Biochemist: Which surface of the target does the binder cover?

Structural biologist: The target is a lipocalin family protein from Lacibacter. The binder, a nanobody, covers a patch of short helices and neighboring loops, where leucines and tyrosines lie beside glutamates. All the structures and binding effects we discuss are computed, not measured.

Biochemist: Here are the sequences, each numbered sequentially rather than by an antibody scheme.

Target: MKKLLFCLFLLTAVFSCRKPQDTPALQNILTQGTWRISLLRNNGNNITYLYTGWQFTFNADKTMQVTDGVTTYNGTWTENPQGDTFELDISSTELELEYISKLWHNELLNPKQVLFHNDRNNPTQELQFTKL

Starting nanobody: QVQLVESGGGLVQAGGSLRLSCAASRSISGPLIMGWYRQAPGKQRELVADISYRGATNYADSVKGRFTIARDNAKNTAYLQMNSLKPEDTAVYYCNALTLNPRFPNLWGQGTQVTVSS

Here is the predicted structure of the unmutated complex.
Amino acid sequence: MKKLLFCLFLLTAVFSCRKPQDTPALQNILTQGTWRISLLRNNGNNITYLYTGWQFTFNADKTMQVTDGVTTYNGTWTENPQGDTFELDISSTELELEYISKLWHNELLNPKQVLFHNDRNNPTQELQFTKL
Amino acid sequence: QVQLVESGGGLVQAGGSLRLSCAASRSISGPLIMGWYRQAPGKQRELVADISYRGATNYADSVKGRFTIARDNAKNTAYLQMNSLKPEDTAVYYCNALTLNPRFPNLWGQGTQVTVSS
């Protein structure tokens, strides 16, 4: 049985042990299943209703799709390697999709629910996806 | 400079009607949401109605069936038709626009007084 934590310390000991990442990456969470926006707030105003019916798919190749069952929009998503930001770039003339096509900061990452804020220190906007 | 220009307030008897207008500067992309909040003396500002660029509307329960919001995206202008006005509708009405500008995501008008006499 192999363990990833063991290292060789003989003549080839120039290689250090590496641990798995301590925090989950968005890619491991978002690429599983489809998602809906379950909360969008701006300065306390809940505007989630603007996103009713849209489903989001995030692919491992950093592409994404948003669909309402009639129209499908394509885009890209990225994450900062430090694991603290998330950015959407959705190709659409729909202002609702343009509004969320920006940089977000990670707040809470769970396998079924991810929460973001627009500003780490003084958040005025909240965006939450929930897995379908 | 982006501005919201409000018009249409005034004094009206109970049961009457008023139409508010709010125009946003052409220099911004069409606001995601345009709408009105109102504030009566000593009370918190509250949402009255808003409308998205796609035409989705949201109304406070207290105005449903009496008020209608519409927008003309070509003019960046929203309209609030207020019918069957009650003394409880007396307040300063503020136009609001939610924009794509990350520095100024919310624009507010200067407010217009609506007074409904009994």
């Amino acid at each position: 049985m192999k363990k990833l934590l063991f290292c060789l310390f003989l003549l080839t000991a120039v290689f250090s042990c590496r641990k798995p990442q301590d925090t989950p990456a968005l890619q491991n969470i978002l690429t599983q299943g489809t998602w809906r926006i379950s909360l969008l707030r701006n300065n306390g105003n809940n505007i989630t209703y603007l996103y009713t019916g849209w489903q989001f798919t995030f692919n491992a190749d950093k592409t994404m799709q948003v669909t309402d069952g009639v129209t499908t929009y394509n885009g890209t998503w990225t994450e900062n390697p430090q694991g603290d930001t998330f950015e959407l770039d959705i190709s659409s003339t729909e202002l609702e999709l343009e509004y969320i096509s920006k940089l977000w900061h990670n707040e809470l990452l769970n396998p079924k629910q991810v929460l973001f804020h627009n500003d780490r220190n003084n958040p005025t906007q909240e965006l939450q996806f929930t897995k379908l | 400079q982006v501005q919201l220009v409000e018009s249409g307030g005034g004094l009206v008897q109970a049961g009457g009607s008023l139409r508010l207008s709010c125009a946003a500067s052409r220099s911004i992309s069409g606001p995601l949401i345009m709408g009105w909040y109102r504030q009566a003396p000593g009370k918190q500002r509250e949402l009255v109605a808003d409308i998205s660029y796609r035409g989705a509307t949201n109304y406070a329960d207290s105005v449903k069936g009496r008020f209608t919001i519409a927008r003309d995206n070509a003019k960046n202008t929203a309209y609030l038709q207020m019918n069957s006005l009650k003394p409880e509708d007396t307040a300063v009405y503020y136009c609001n626009a939610l924009t794509l500008n990350p520095r100024f995501p919310n624009l507010w008008g200067q407010g217009t007084q609506v007074t409904v006499s009994s």

The first trial is Ser52Glu, in the binder's CDR2. What happens?

Structural biologist: It is predicted to bind more weakly. Ser52 only grazes the target's Leu50 and Glu96, and with glutamate there is no reliable pose. A longer, acidic side chain probably fits poorly beside Glu96.

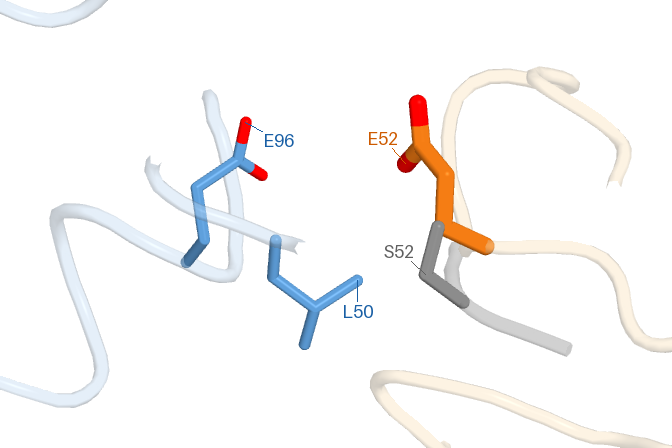
Ser52Glu near the target's Leu50 and Glu96, with the old side chain gray, the new one orange and target residues blue. In every panel, a dashed line is a polar contact in that particular model; the text follows the consensus of the predictions, so the two can differ.

Biochemist: What about Leu32Ser/Ser52Arg, spanning CDR1 and CDR2?

Structural biologist: Predicted binding is weaker, again with an uncertain pose. The binder's Leu32 normally nestles against the target's Leu50, Leu95, Glu96 and Tyr99. Losing that hydrophobic side chain or crowding position 52 could be responsible; this trial cannot separate them.

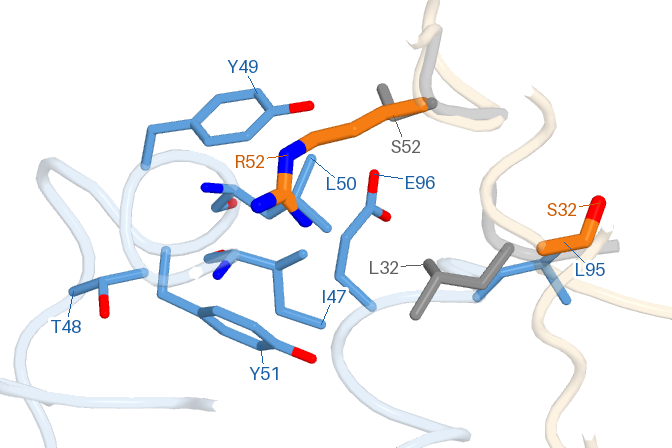
Leu32Ser/Ser52Arg laid onto the earlier design's pose, near the target's Tyr49, Leu50, Leu95 and Glu96.

Biochemist: And Gly30Arg, in CDR1?

Structural biologist: The modelled interface improves, making this the best design so far. Glycine hardly reaches the target's Leu95, whereas arginine lies against it and forms a salt bridge with the target's Glu98. That pairing of hydrocarbon stem and charged tip seems to outweigh the binder's Arg54 losing its packing on the target's Trp54 and Glu96.

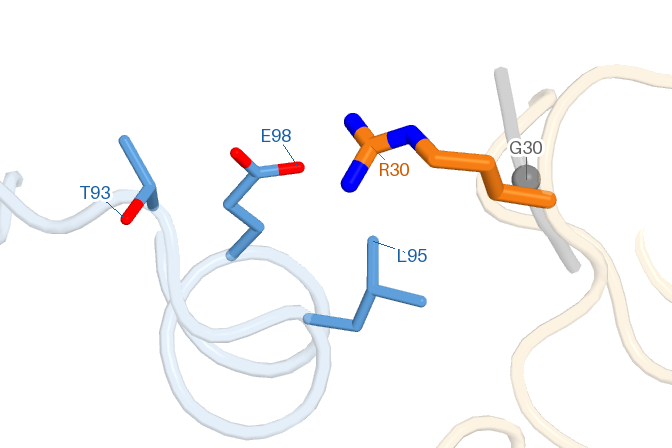
Gly30Arg with the target's Thr93, Leu95 and Glu98.

Biochemist: With Arg30 kept, what does Tyr53Ser do in CDR2?

Structural biologist: It is expected to enhance affinity and is carried forward. Tyrosine rests on the target's Leu95, while serine merely brushes Leu95 and Glu96. However, the binder's Arg54 regains Trp54 and Glu96, so removing the ring may let the loop settle. The gain comes despite losing Arg30's salt bridge and a hydrogen bond from the binder's Asn106 to the target's Asn42.

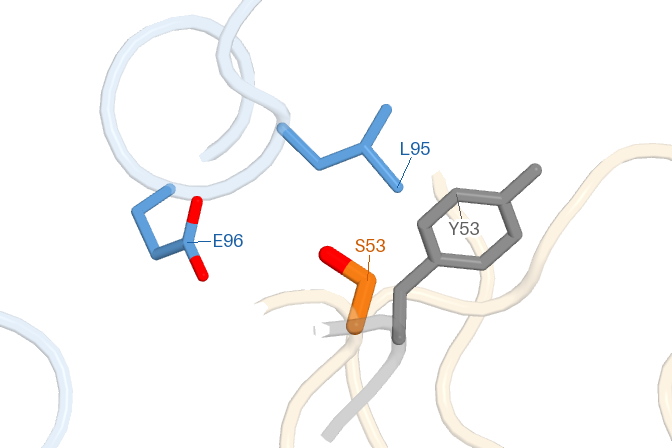
Tyr53Ser with the target's Leu95 and Glu96.

Biochemist: What follows from Asn106Lys, in CDR3?

Structural biologist: Predicted binding is much weaker. Asn106 has no stable contact at this stage, and lysine only skims the target's Asn45. The binder's Ser52 and Arg54 even gain hydrogen bonds to the target's Glu96, so the contacts do not explain the drop.

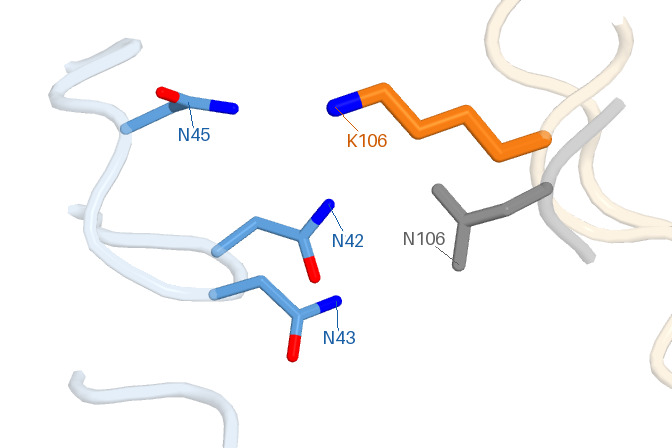
Asn106Lys with the target's Asn42, Asn43 and Asn45.

Biochemist: How does Pro31Ile/Leu98Phe fare, in CDR1 and CDR3?

Structural biologist: It is predicted to bind more tightly and becomes the best design so far. Like proline, Ile31 scarcely meets the target's Leu95; like leucine, Phe98 packs against the target's Tyr99. Elsewhere in the binder, Arg30 recovers its salt bridge, Ser52 hydrogen-bonds to Glu96, and Ser53 settles on Leu95. Aromatic packing or a freer CDR1 backbone might help, but neither replacement can be credited alone.

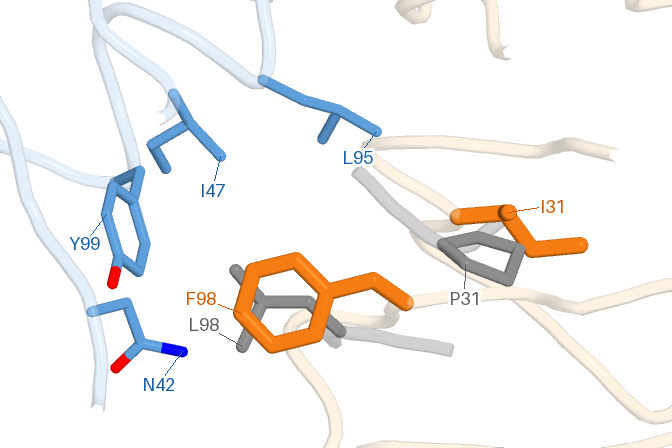
Pro31Ile/Leu98Phe with the target's Asn42, Ile47, Leu95 and Tyr99.

Biochemist: On that design, what about Leu32Thr in CDR1?

Structural biologist: It scores far below the best design so far and has no dependable pose. Leu32 bridges the target's Leu50 and the helix bearing Leu95, Glu96 and Tyr99. Threonine, shorter and more polar, presumably cannot fill that hydrophobic space.

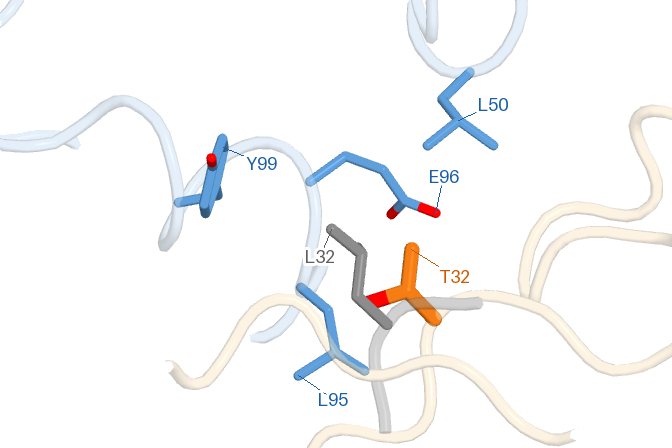
Leu32Thr with the target's Leu50, Leu95, Glu96 and Tyr99.

Biochemist: What does Arg54Lys do in CDR2?

Structural biologist: This replacement is expected to reduce affinity. Arginine packs against the target's Trp54 and Glu96 and makes a backbone hydrogen bond with Glu96; lysine keeps only the Glu96 packing. The binder's Ser52 and Ser53 also lose contacts, although Phe98 reaches the target's Asn42. Positive charge alone seems insufficient, perhaps because arginine's flat guanidinium group suits the tryptophan ring.

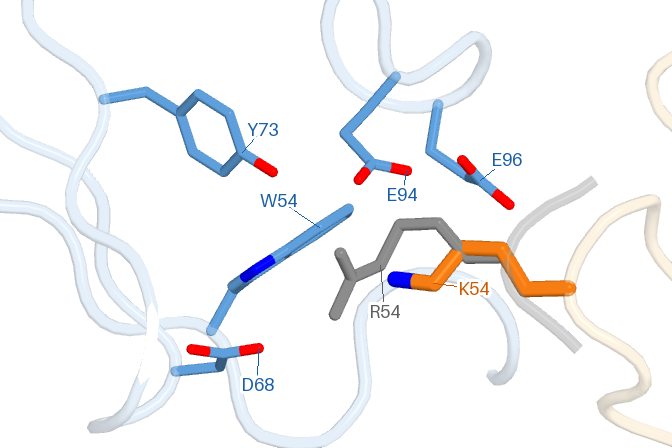
Arg54Lys with the target's Trp54, Asp68, Glu94 and Glu96.

Biochemist: And Ser53Ala, next door?

Structural biologist: Predicted binding is essentially unchanged, and serine stays. Both residues sit against the target's Leu95 and make a backbone hydrogen bond with Glu96, so the hydroxyl appears dispensable.

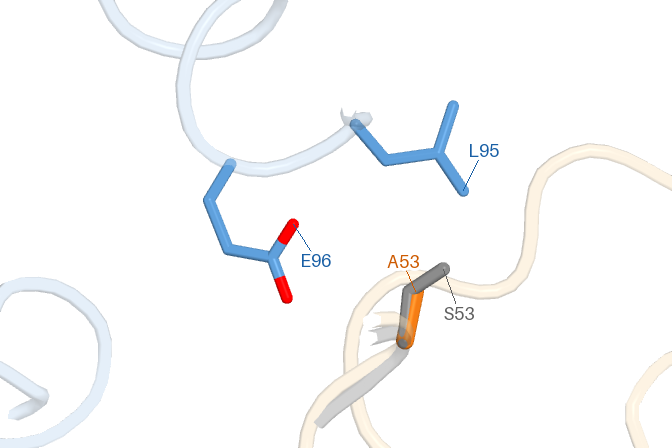
Ser53Ala with the target's Leu95 and Glu96.

Biochemist: Further along CDR2, how about Asn58Thr?

Structural biologist: The modelled interface deteriorates. Threonine leans on the target's Tyr49 just as asparagine does. The binder's Ser53, though, trades its Leu95 packing and backbone bond for another hydrogen bond to Glu96. The branched side chain may shift the loop, but the local contact offers no explanation.

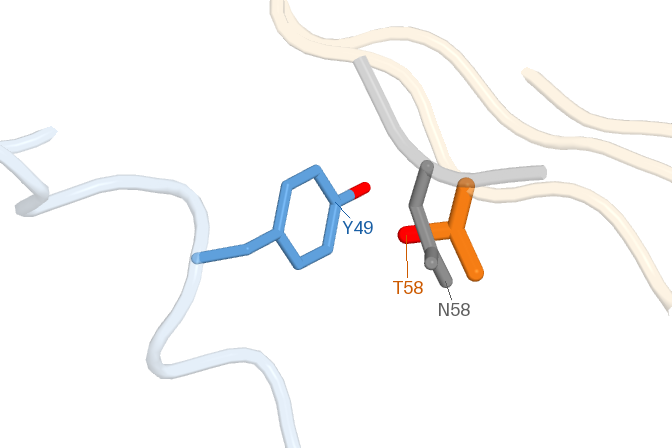
Asn58Thr with the target's Tyr49.

Biochemist: What is the outcome of Leu100Gly, in CDR3?

Structural biologist: It is predicted to bind far more weakly. Leucine covers the target's Leu95, Glu98 and Tyr99, while glycine retains only a glancing contact with Tyr99. Removing the side chain probably leaves this helix face uncovered, and a new hydrogen bond from the binder's Ser53 to Glu96 does not compensate.

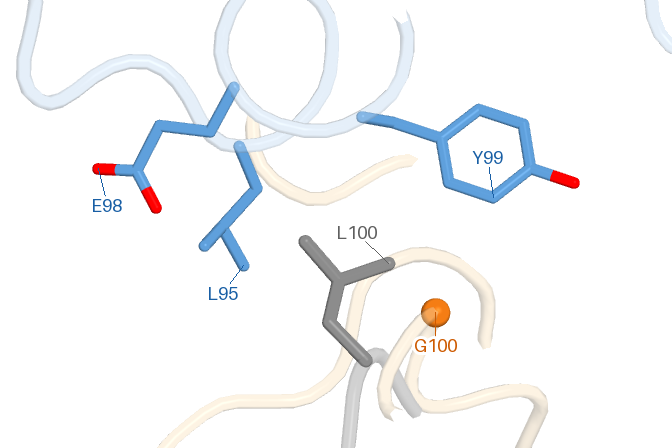
Leu100Gly with the target's Leu95, Glu98 and Tyr99.

Biochemist: Back in CDR2, what about Ser52Asn?

Structural biologist: That is expected to reduce affinity sharply. Asparagine preserves serine's packing on the target's Leu50 and its hydrogen bond to Glu96. Yet the binder's Leu32 loses Leu50, and Ser53 loses Leu95 and its backbone bond, while framework Tyr37 gains a hydrogen bond to the target's Asn45. Extra bulk here seems to displace the neighbors, consistent with the glutamate and arginine variants.

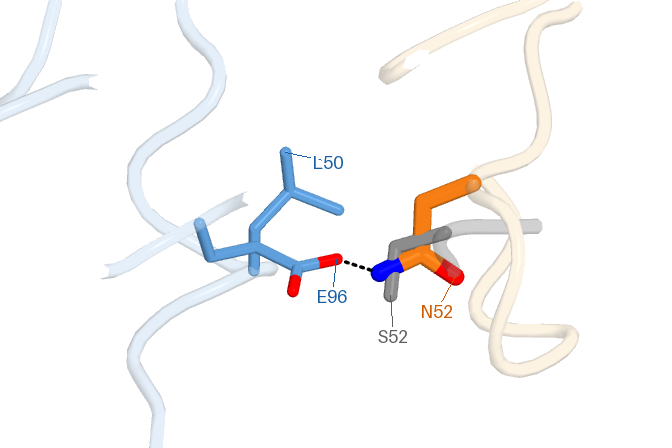
Ser52Asn with the target's Leu50 and Glu96.

Biochemist: How does Phe98Met/Leu100Phe do, both in CDR3?

Structural biologist: It scores well below the best design so far. The binder's position 98 leaves the target's Tyr99 for Ile47, while Phe100 touches the same Leu95, Glu98 and Tyr99 as leucine did. Either the lost aromatic contact or a poorly fitting ring at 100 could be the cause.

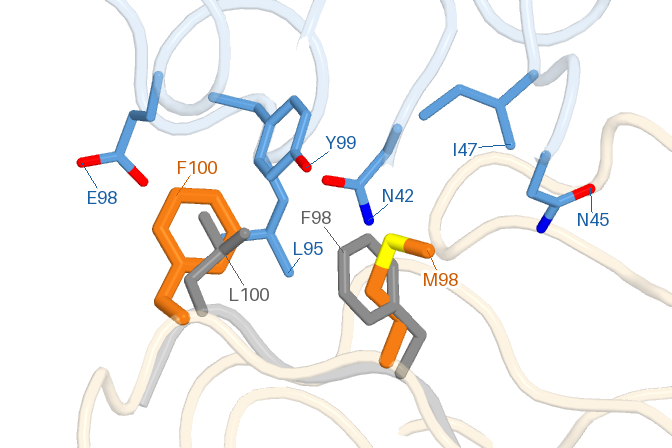
Phe98Met/Leu100Phe with the target's Ile47, Leu95, Glu98 and Tyr99.

Biochemist: What happens with Arg54Thr, in CDR2?

Structural biologist: Predicted binding is far weaker. Threonine gives up arginine's hold on the target's Trp54 and Glu96, only just reaching Glu94 and Glu96, and the binder's Ser53 loses its contacts too. Together with the milder loss for lysine, this suggests that length, charge and shape all matter.

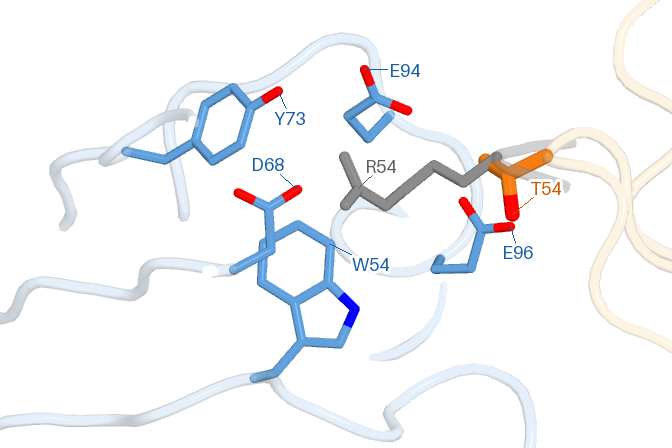
Arg54Thr with the target's Trp54, Asp68, Glu94 and Glu96.

Biochemist: And Ser53Met, in the same loop?

Structural biologist: The modelled interface deteriorates. Methionine keeps both the packing on the target's Leu95 and the backbone bond with Glu96, so the contacts show no cause. With serine and alanine both favored over it, and serine over tyrosine, a preference for small side chains is plausible.

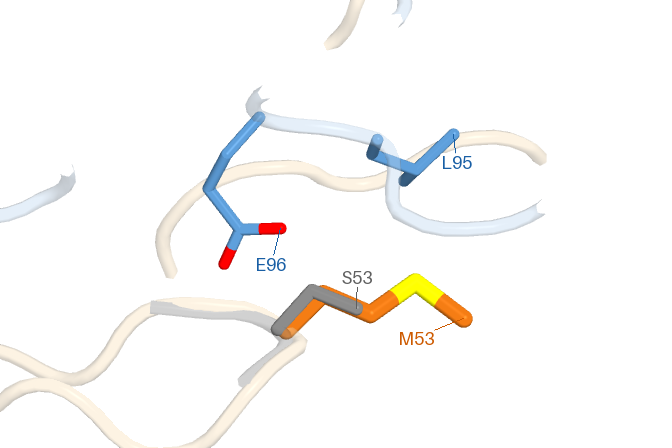
Ser53Met with the target's Leu95 and Glu96.

Biochemist: Which design is best overall?

Structural biologist: The one carrying Gly30Arg/Pro31Ile/Tyr53Ser/Leu98Phe. It is predicted to bind far more tightly than the starting nanobody, and its interface is modelled with confidence.

Final nanobody: QVQLVESGGGLVQAGGSLRLSCAASRSISRILIMGWYRQAPGKQRELVADISSRGATNYADSVKGRFTIARDNAKNTAYLQMNSLKPEDTAVYYCNAFTLNPRFPNLWGQGTQVTVSS

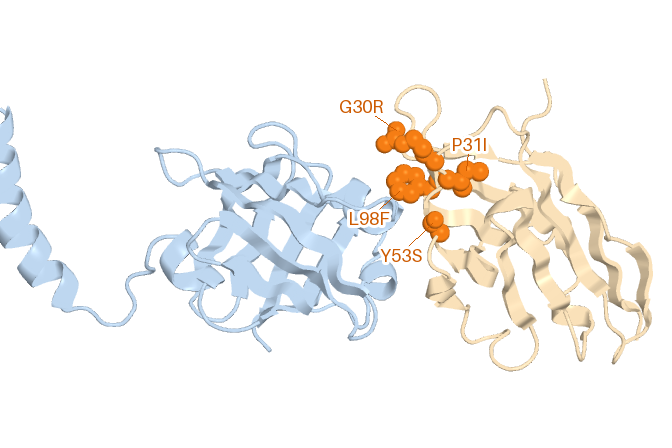
The whole final complex, with the target pale blue, the binder pale orange and side chains that differ from the start as orange spheres.

Biochemist: What does this target want from a binder?

Structural biologist: The predictions favor hydrophobic cover over the target's Leu50, Leu95 and Tyr99, supplied by the binder's Leu32 and Leu100. Phe98 also meets Tyr99, though its benefit is seen only together with Ile31. At the acidic edges, they favor arginines: the binder's Arg30 toward the target's Glu98, and Arg54 against the target's Trp54 and Glu96. Small residues suit the binder's CDR2, with serine at 52 and serine or alanine at 53. The binder's Ile33 on Ile47 and Leu50, and its Asp50 and Ala56 at Tyr49, complete the interface but are untested.

The predictions argue against shrinking the binder's Leu32 or Leu100, enlarging positions 52 or 53, and exchanging Arg54 even for lysine. They also favor keeping Asn58 over threonine and Asn106 over lysine, for reasons the contacts leave unclear.